Sequence variants of a minibinder against a Maricaulaceae response regulator

The target is a two-component system response regulator of unclassified family from Maricaulaceae, or possibly one domain of it.

Target sequence: MAKNIRLLLVEDDESDAFLTKRAFAEMKGTNLMHVPGGQAALDALRSSRFDILLLDLNMPGLSGHEVIHALRDRQDPELVPVIVFSSSNQPGDVDRAYEAGANAYLRKPDSLGGYQQVADAVCRFWRDNAEFPGRH

Starting minibinder sequence: DKEREEKRKALREALTQLMGVLAALIRGLQEVNDKGGGEEEVEEVARRAKEEMASSWASYFSAREALQ

Backbone model:
């Protein structure tokens, strides 16, 4: 059975969520779950396993930084990589994300084609490791 | 448990390096798109990223195995 990449998208903006979901739906071998806020993200992380977290920092309620802190505090040996996916590229926002424990920071694209490039890169990156020793 | 915490830190560092390669790939593709570049430029960005991926994935898997 082929292994699907399990992604959690944490995004409160429905337009950004739609573009992201559309881009990943075109990729074979991906399962994307979308949640609209930080609390829902924590709930999903308790009930399911994910390979990658795509996280918008600017959300009402529980902030993206709080989600990162909660993930950082877990004793789970299988850490979930956190990619911050944000409209902001202010140096302070980037620094705070990494200080909270984010593994990467990406600026949101301004077109559907840009979202498709992100989805393709993520999927190819993950699937290409299948040829390395110890890969499952 | 201090030993386990050190291994978890090493795993986090390896993961950050690995995701840095992914982020560099995505940013490179975004730059090519912004400049109106073609398939040749896209393939060069992808090729460079692929050259960096092998060692980064190996380090990540090694750190993950050490924690288990």

All structures and outcomes described here are computed predictions, and none is an experimental measurement.

The first mutant, Thr16→Asn + Leu67→Phe, scores level with the starting design, which remains the parent. In the binder's first helix, Asn16 keeps the hydrogen bond that threonine makes to target Asn103. At the end of the second helix, Phe67 gives up the leucine's contact with target Pro77, suggesting that this contact is dispensable.

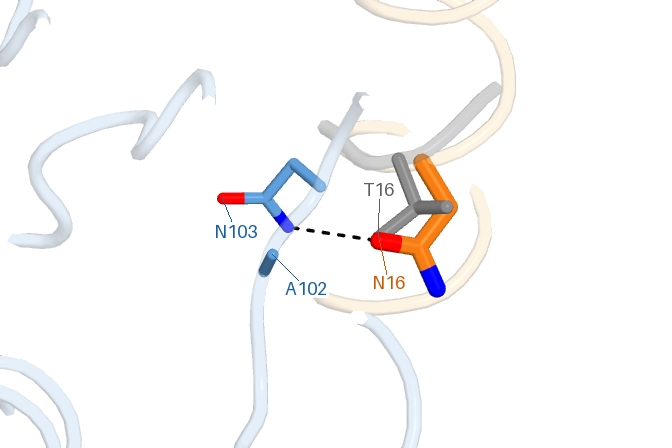
Thr16→Asn beside target Ala102 and Asn103, with the old side chain in gray, the new one in orange and target residues in blue. Here and below, any dashes link polar atoms that lie close in one sampled model; the text follows the consensus of the predictions, so the two can differ.

Leu15→Met, in the first helix, leaves predicted binding essentially unchanged. Leucine lies against target loop residues Leu79, Pro81 and Asn103, whereas methionine meets Leu79, Val80 and Pro81, and binder Arg12 gains a contact with target Arg72. One nonpolar side chain appears to stand in for the other, and the parent is retained.

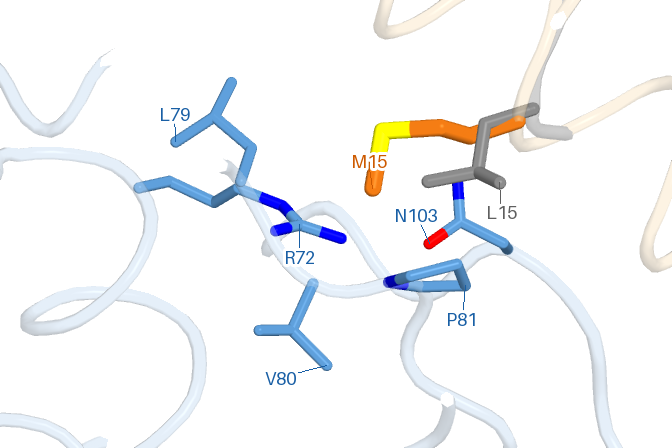
Leu15→Met with target Arg72, Leu79, Val80, Pro81 and Asn103.

Leu15→Ser also scores about the same as the parent and is not adopted. Of the leucine's three target partners, the small serine keeps only Pro81, which binder Tyr60 now contacts as well. Position 15 thus seems tolerant of both size and polarity in this background.

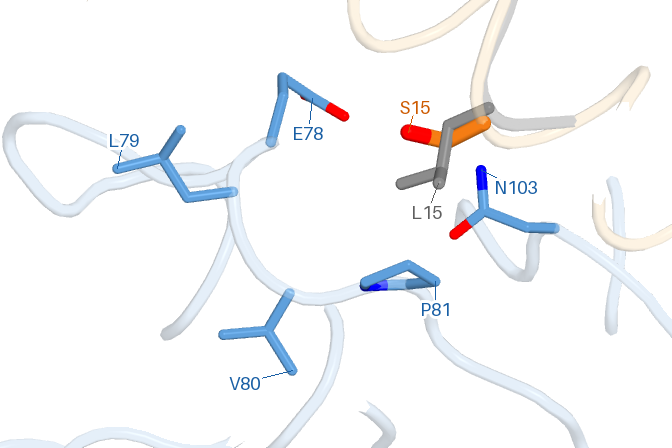
Leu15→Ser with target Glu78, Leu79, Val80, Pro81 and Asn103.

With Leu29→Thr, the predicted stability of the complex is unaltered. This first-helix leucine only grazes target Gln117 and Ala121, so there may be little packing to lose. Threonine stays in marginal contact with Gln117, which gains a hydrogen bond from binder Asn33. The parent keeps Leu29.

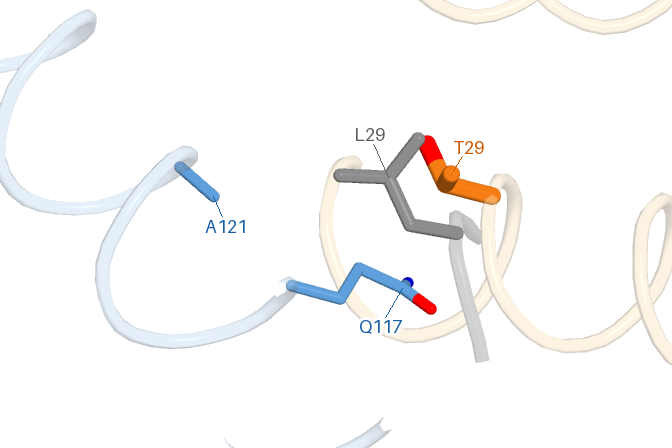
Leu29→Thr near target Gln117 and Ala121.

Leu22→Arg is predicted to destabilize the complex severely and is discarded. Leu22 projects from the middle of the first helix onto Ala121, Val122 and Phe125 of a target helix. The mutant cannot be placed reliably on the target, so its contacts are unknown. A likely cause is the cost of burying a long, charged side chain against a nonpolar patch.

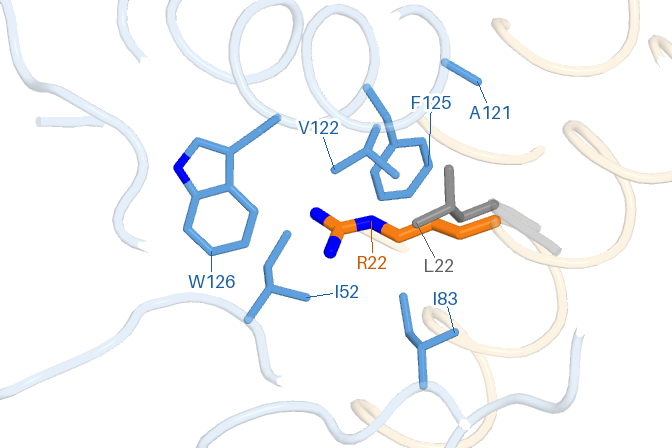
Leu22→Arg, with the mutant superimposed on the parent's pose, among target Ile83, Ala121, Val122, Phe125 and Trp126.

The double mutant Arg4→Met + Arg8→Lys scores on a par with the parent and is not carried forward. Both positions lie near the start of the first helix. Arg4 only brushes target Pro77 and Met4 has no persistent partner, while Lys8 preserves the arginine's hydrogen bond to target Gln75. Elsewhere, binder Met19 gains a contact with target Phe125, and binder Leu67 loses its contact with Pro77.

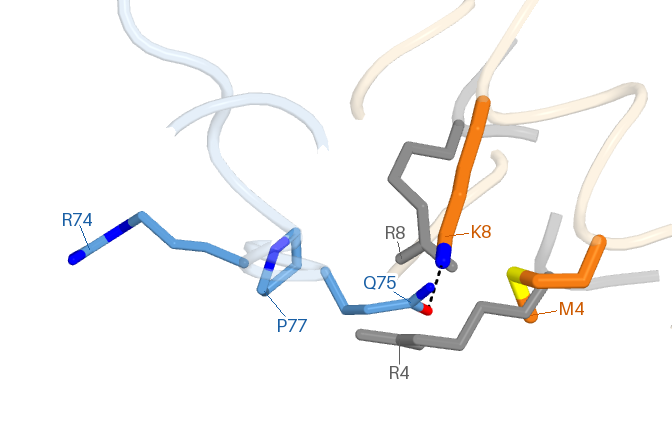
Arg4→Met + Arg8→Lys near target Arg74, Gln75 and Pro77.

Ala54→Pro is predicted to boost binding, and this mutant becomes the parent. Ala54, in the second helix, rests against target Phe132, whereas proline touches that ring only lightly. The contacts do not explain the gain. Proline restricts the backbone and might alter how the helix sits, but it usually disfavors helices, so the result should not be generalized.

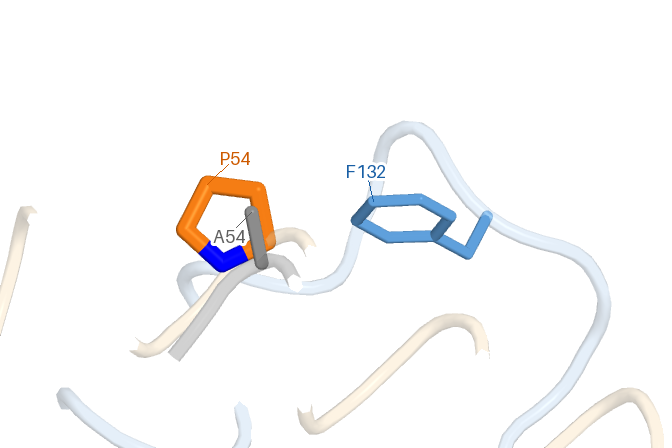
Ala54→Pro beside target Phe132.

The Arg12→Met mutant is predicted to bind more tightly than the Pro54 parent. In that parent, Arg12 of the first helix has no lasting contact with the target, while methionine settles against target Arg72 and Leu79. An uncharged, flexible side chain plausibly suits the leucine and the aliphatic part of Arg72, and it avoids bringing two positive charges together. Met12 is carried forward with Pro54.

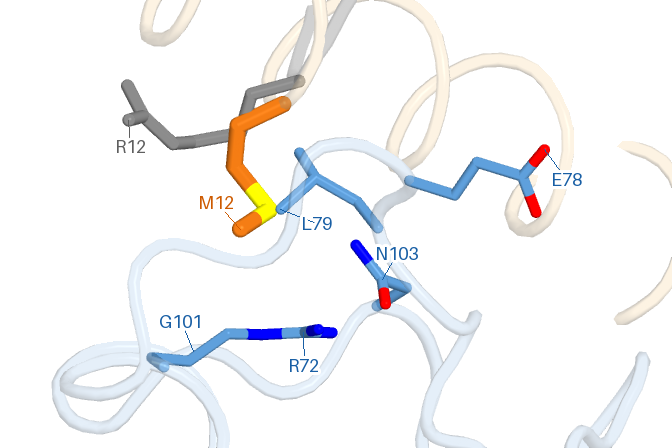
Arg12→Met with target Arg72, Glu78, Leu79, Gly101 and Asn103.

Leu22→Ile scores far below the parent and is rejected. Both isomers contact target Val122 and Phe125, so the identity of the partners does not account for the loss. Isoleucine branches closer to the backbone and may fit this surface, or the binder's own helix, less well. Hydrophobicity alone appears insufficient at position 22.

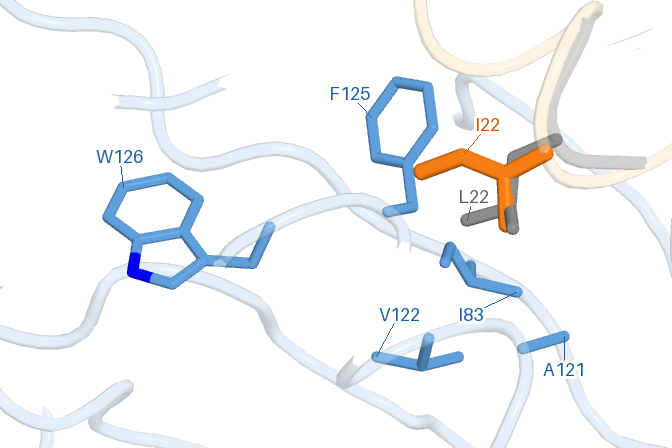
Leu22→Ile among target Ile83, Ala121, Val122, Phe125 and Trp126.

Ile26→Lys is predicted to diminish binding sharply. One helical turn beyond Leu22, the binder's Ile26 sits against target Leu106, Val118 and Ala121, where a strand meets a helix. No dependable binding arrangement emerges for the lysine mutant, probably because these nonpolar residues offer nothing to compensate a buried charge. Isoleucine is retained.

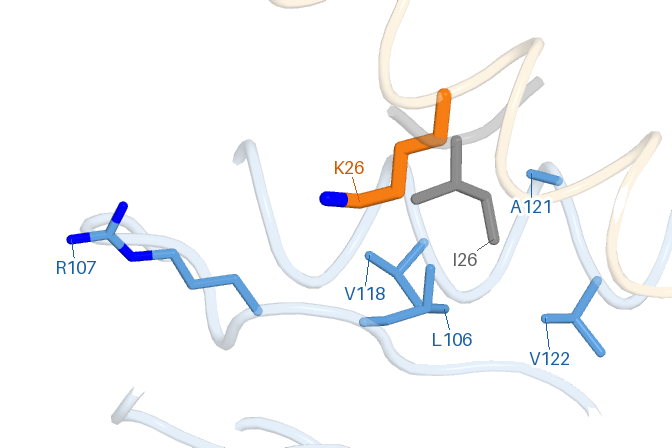
Ile26→Lys with target Leu106, Arg107, Val118, Ala121 and Val122.

Met19→Trp yields a mutant that is predicted to bind more weakly, and it is set aside. From the first helix, methionine reaches target Pro81, Ile83, Asn103 and Trp126. Tryptophan keeps these partners and adds Ile52 and Phe125. Its neighbors also adjust: binder Thr16 meets target Tyr98, and binder Leu22 replaces Leu25 against target Ala121. The rigid indole may be too bulky for a space that methionine can adapt to, so wider contact need not mean a better fit.

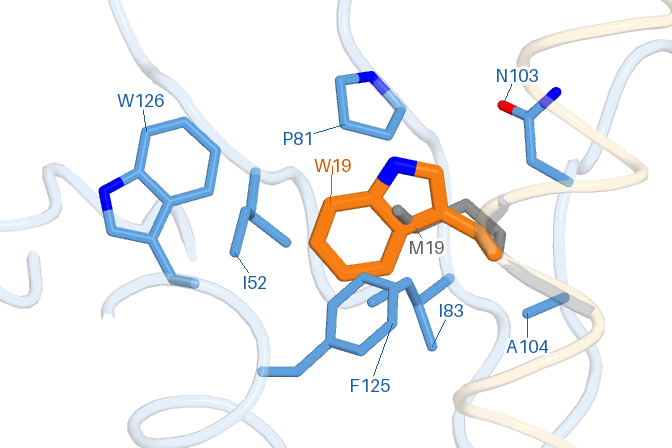
Met19→Trp among target Ile52, Pro81, Ile83, Asn103, Phe125 and Trp126.

Leu29→Met scores below the parent and is not kept. In this parent, Leu29 lies against target Gln117 more fully than it does in the starting design. Methionine contacts the same residue, and binder Leu22 gains a contact with target Ala121. These contacts leave the decline unexplained, although ordering the more flexible methionine may carry a cost.

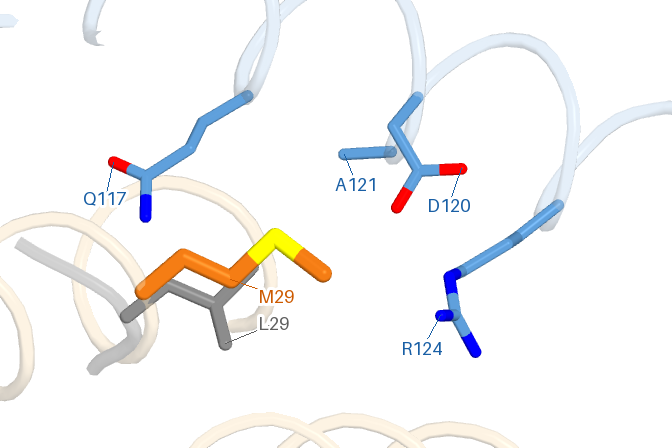
Leu29→Met near target Gln117, Asp120, Ala121 and Arg124.

Arg27→Met has no appreciable effect on predicted binding. The first-helix arginine donates a hydrogen bond to the backbone of target Tyr105, in a strand, whereas methionine merely skims Tyr105 and Leu106. That bond seems to contribute little on balance, perhaps because water can satisfy the same groups. The parent stays as it is.

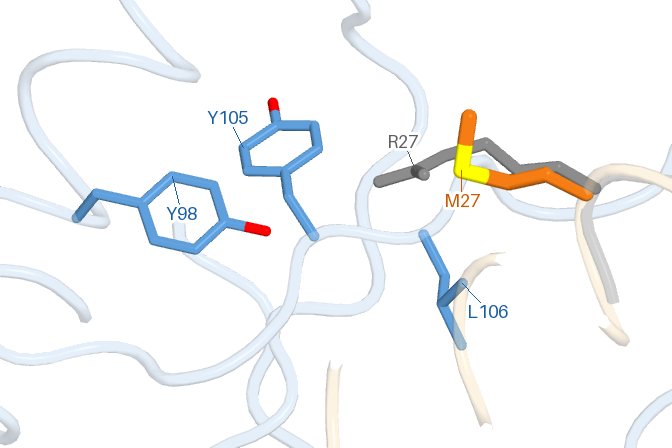
Arg27→Met near target Tyr98, Tyr105 and Leu106.

Together, Leu15→Met + Ala46→Glu are predicted to stabilize the complex, and both changes enter the parent. Met15 keeps the leucine's contacts with target Leu79, Pro81 and Asn103 and adds Val80. In the second helix, where Ala46 has no regular partner, glutamate forms a salt bridge with target Arg124. Binder Tyr60 also comes against target Pro81, while binder Arg8 loses its contacts with target Gln75 and Asp76, and binder Asn33 its hydrogen bond to target Gln117. The earlier neutral result for Leu15→Met makes the salt bridge an attractive explanation, but that result comes from a different parent, and Ala46→Glu is not tested alone.

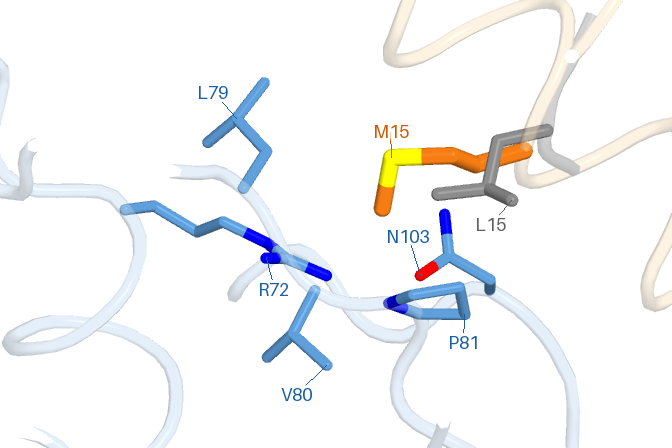
Leu15→Met, one of the paired changes, with target Arg72, Leu79, Val80, Pro81 and Asn103.

The Leu29→Ser mutant is predicted to bind much more weakly and is dropped. Serine trades the leucine's packing against target Gln117 for a hydrogen bond to it. Binder Arg8 regains a hydrogen bond to the backbone of target Asp76, and binder Leu25 meets target Phe125. Taken with the methionine result, this suggests that leucine's shape matters once it is seated against Gln117. Threonine may have been tolerated because position 29 is scarcely engaged in the starting design.

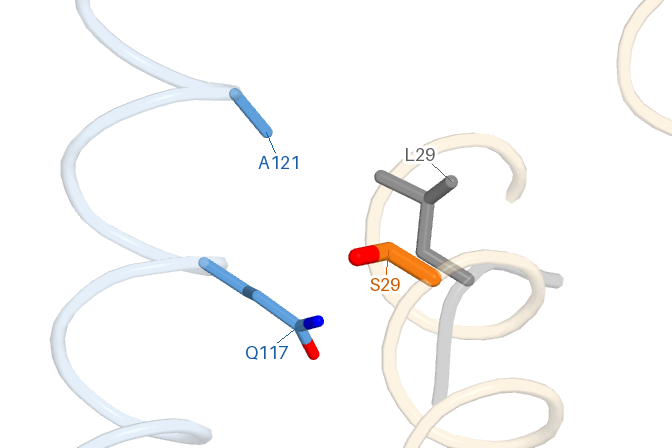
Leu29→Ser near target Gln117 and Ala121.

Leu22→Trp + Asp34→Trp scores far below the parent, and neither change is kept. Trp22 retains target Val122 and Phe125 and extends to Ile83, but binder Val21 loses its contact with Phe125. Position 34, late in the first helix, does not engage the target with either side chain. Crowding at position 22 would agree with the other replacements of that leucine, although a contribution from Trp34 cannot be excluded.

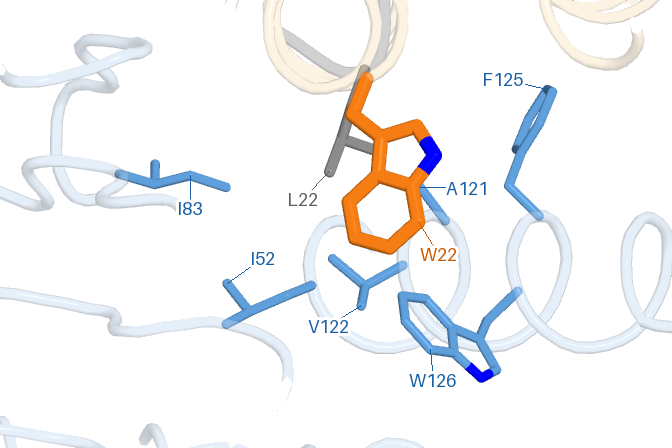
Leu22→Trp among target Ile52, Ile83, Ala121, Val122, Phe125 and Trp126.

Tyr60→Glu + Glu65→Asp, both in the second helix, is predicted to destabilize the complex greatly. Glu60 abandons the tyrosine's contact with target Pro81, while Asp65 forms a salt bridge with target Arg49 where Glu65 has no steady partner. Binder Phe61 comes against target Pro81 and Trp126, and binder Arg64 approaches the like charge of target Arg6. In the first helix, Leu11, Met15 and Met19 lose contact with target Leu79, Asn103 and Trp126, respectively. The salt bridge apparently cannot offset this disturbed packing, but the two changes cannot be judged separately. The parent is retained.

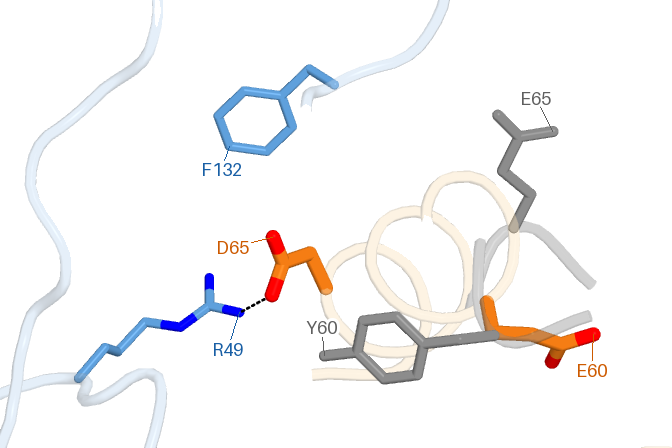
Tyr60→Glu + Glu65→Asp, with the parent binder superimposed on the mutant's pose, near target Arg49 and Phe132.

Asn33→Arg scores neither above nor below the parent to any meaningful degree and is not adopted. Near the end of the first helix, asparagine makes glancing contact with target Gln117, and the longer arginine reaches target Gly113. Binder Arg8 gains a hydrogen bond to the backbone of target Asp76 as binder Tyr60 leaves target Pro81, and these shifts may roughly cancel.

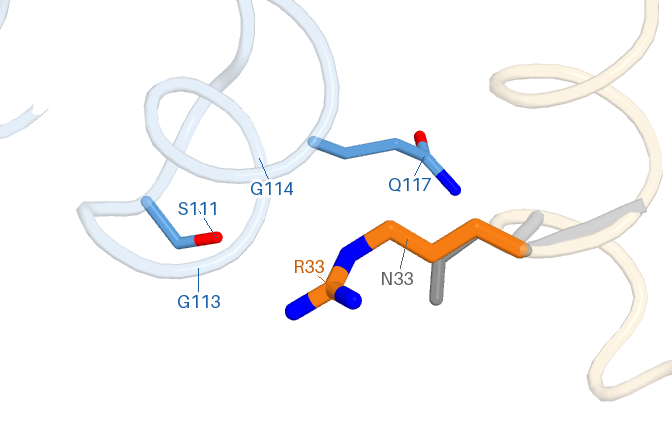
Asn33→Arg near target Ser111, Gly113, Gly114 and Gln117.

The best design of the series carries Arg12→Met + Leu15→Met + Ala46→Glu + Ala54→Pro. It is predicted to bind much more tightly than the starting design, and its interface is modelled with confidence.

Its sequence is: DKEREEKRKALMEAMTQLMGVLAALIRGLQEVNDKGGGEEEVEEVERRAKEEMPSSWASYFSAREALQ

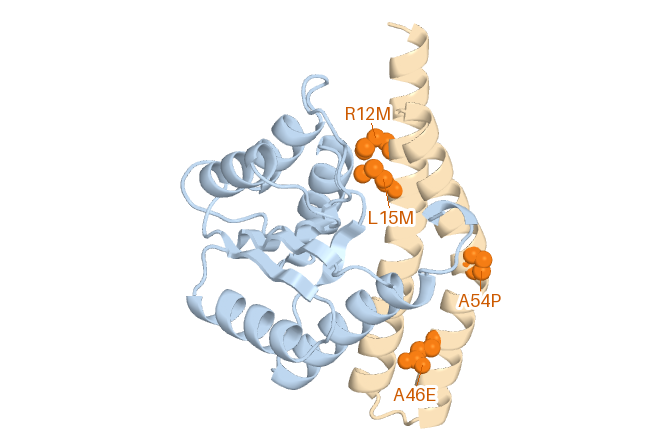
The whole complex, with the target in pale blue, the binder in pale orange and side chains that differ from the starting design as orange spheres.

Against this target, the predictions favor a closely fitted nonpolar face on the binder's first helix. Its central positions are Leu22 against target Val122 and Phe125, Ile26 against target Leu106, Val118 and Ala121, and a flexible Met19 among target Pro81, Ile83, Asn103 and Trp126. Leucine is also preferred at position 29 when it rests on target Gln117. Binder Leu18, Val21, Met53 and Trp57 surround target Phe125, and binder Gln30 hydrogen-bonds to the backbone of target Arg107, although no mutant tests these positions.

Around this core, the predictions favor methionine over arginine at binder position 12, beside target Arg72 and Leu79, and proline over alanine at position 54, for reasons that remain unclear. They also favor the combination of Met15 on the target loop from Leu79 to Pro81 with Glu46 opposite target Arg124. Binder positions 4, 8, 15, 16, 27, 33 and 67 tolerate the replacements tried. The predictions disfavor positive charge at positions 22 and 26, even an isomer of leucine at 22, a bulky ring at 19, serine or methionine at 29, and the paired replacement of Tyr60 and Glu65. An added hydrogen bond or salt bridge is not expected to help here if it comes at the expense of well-fitted packing.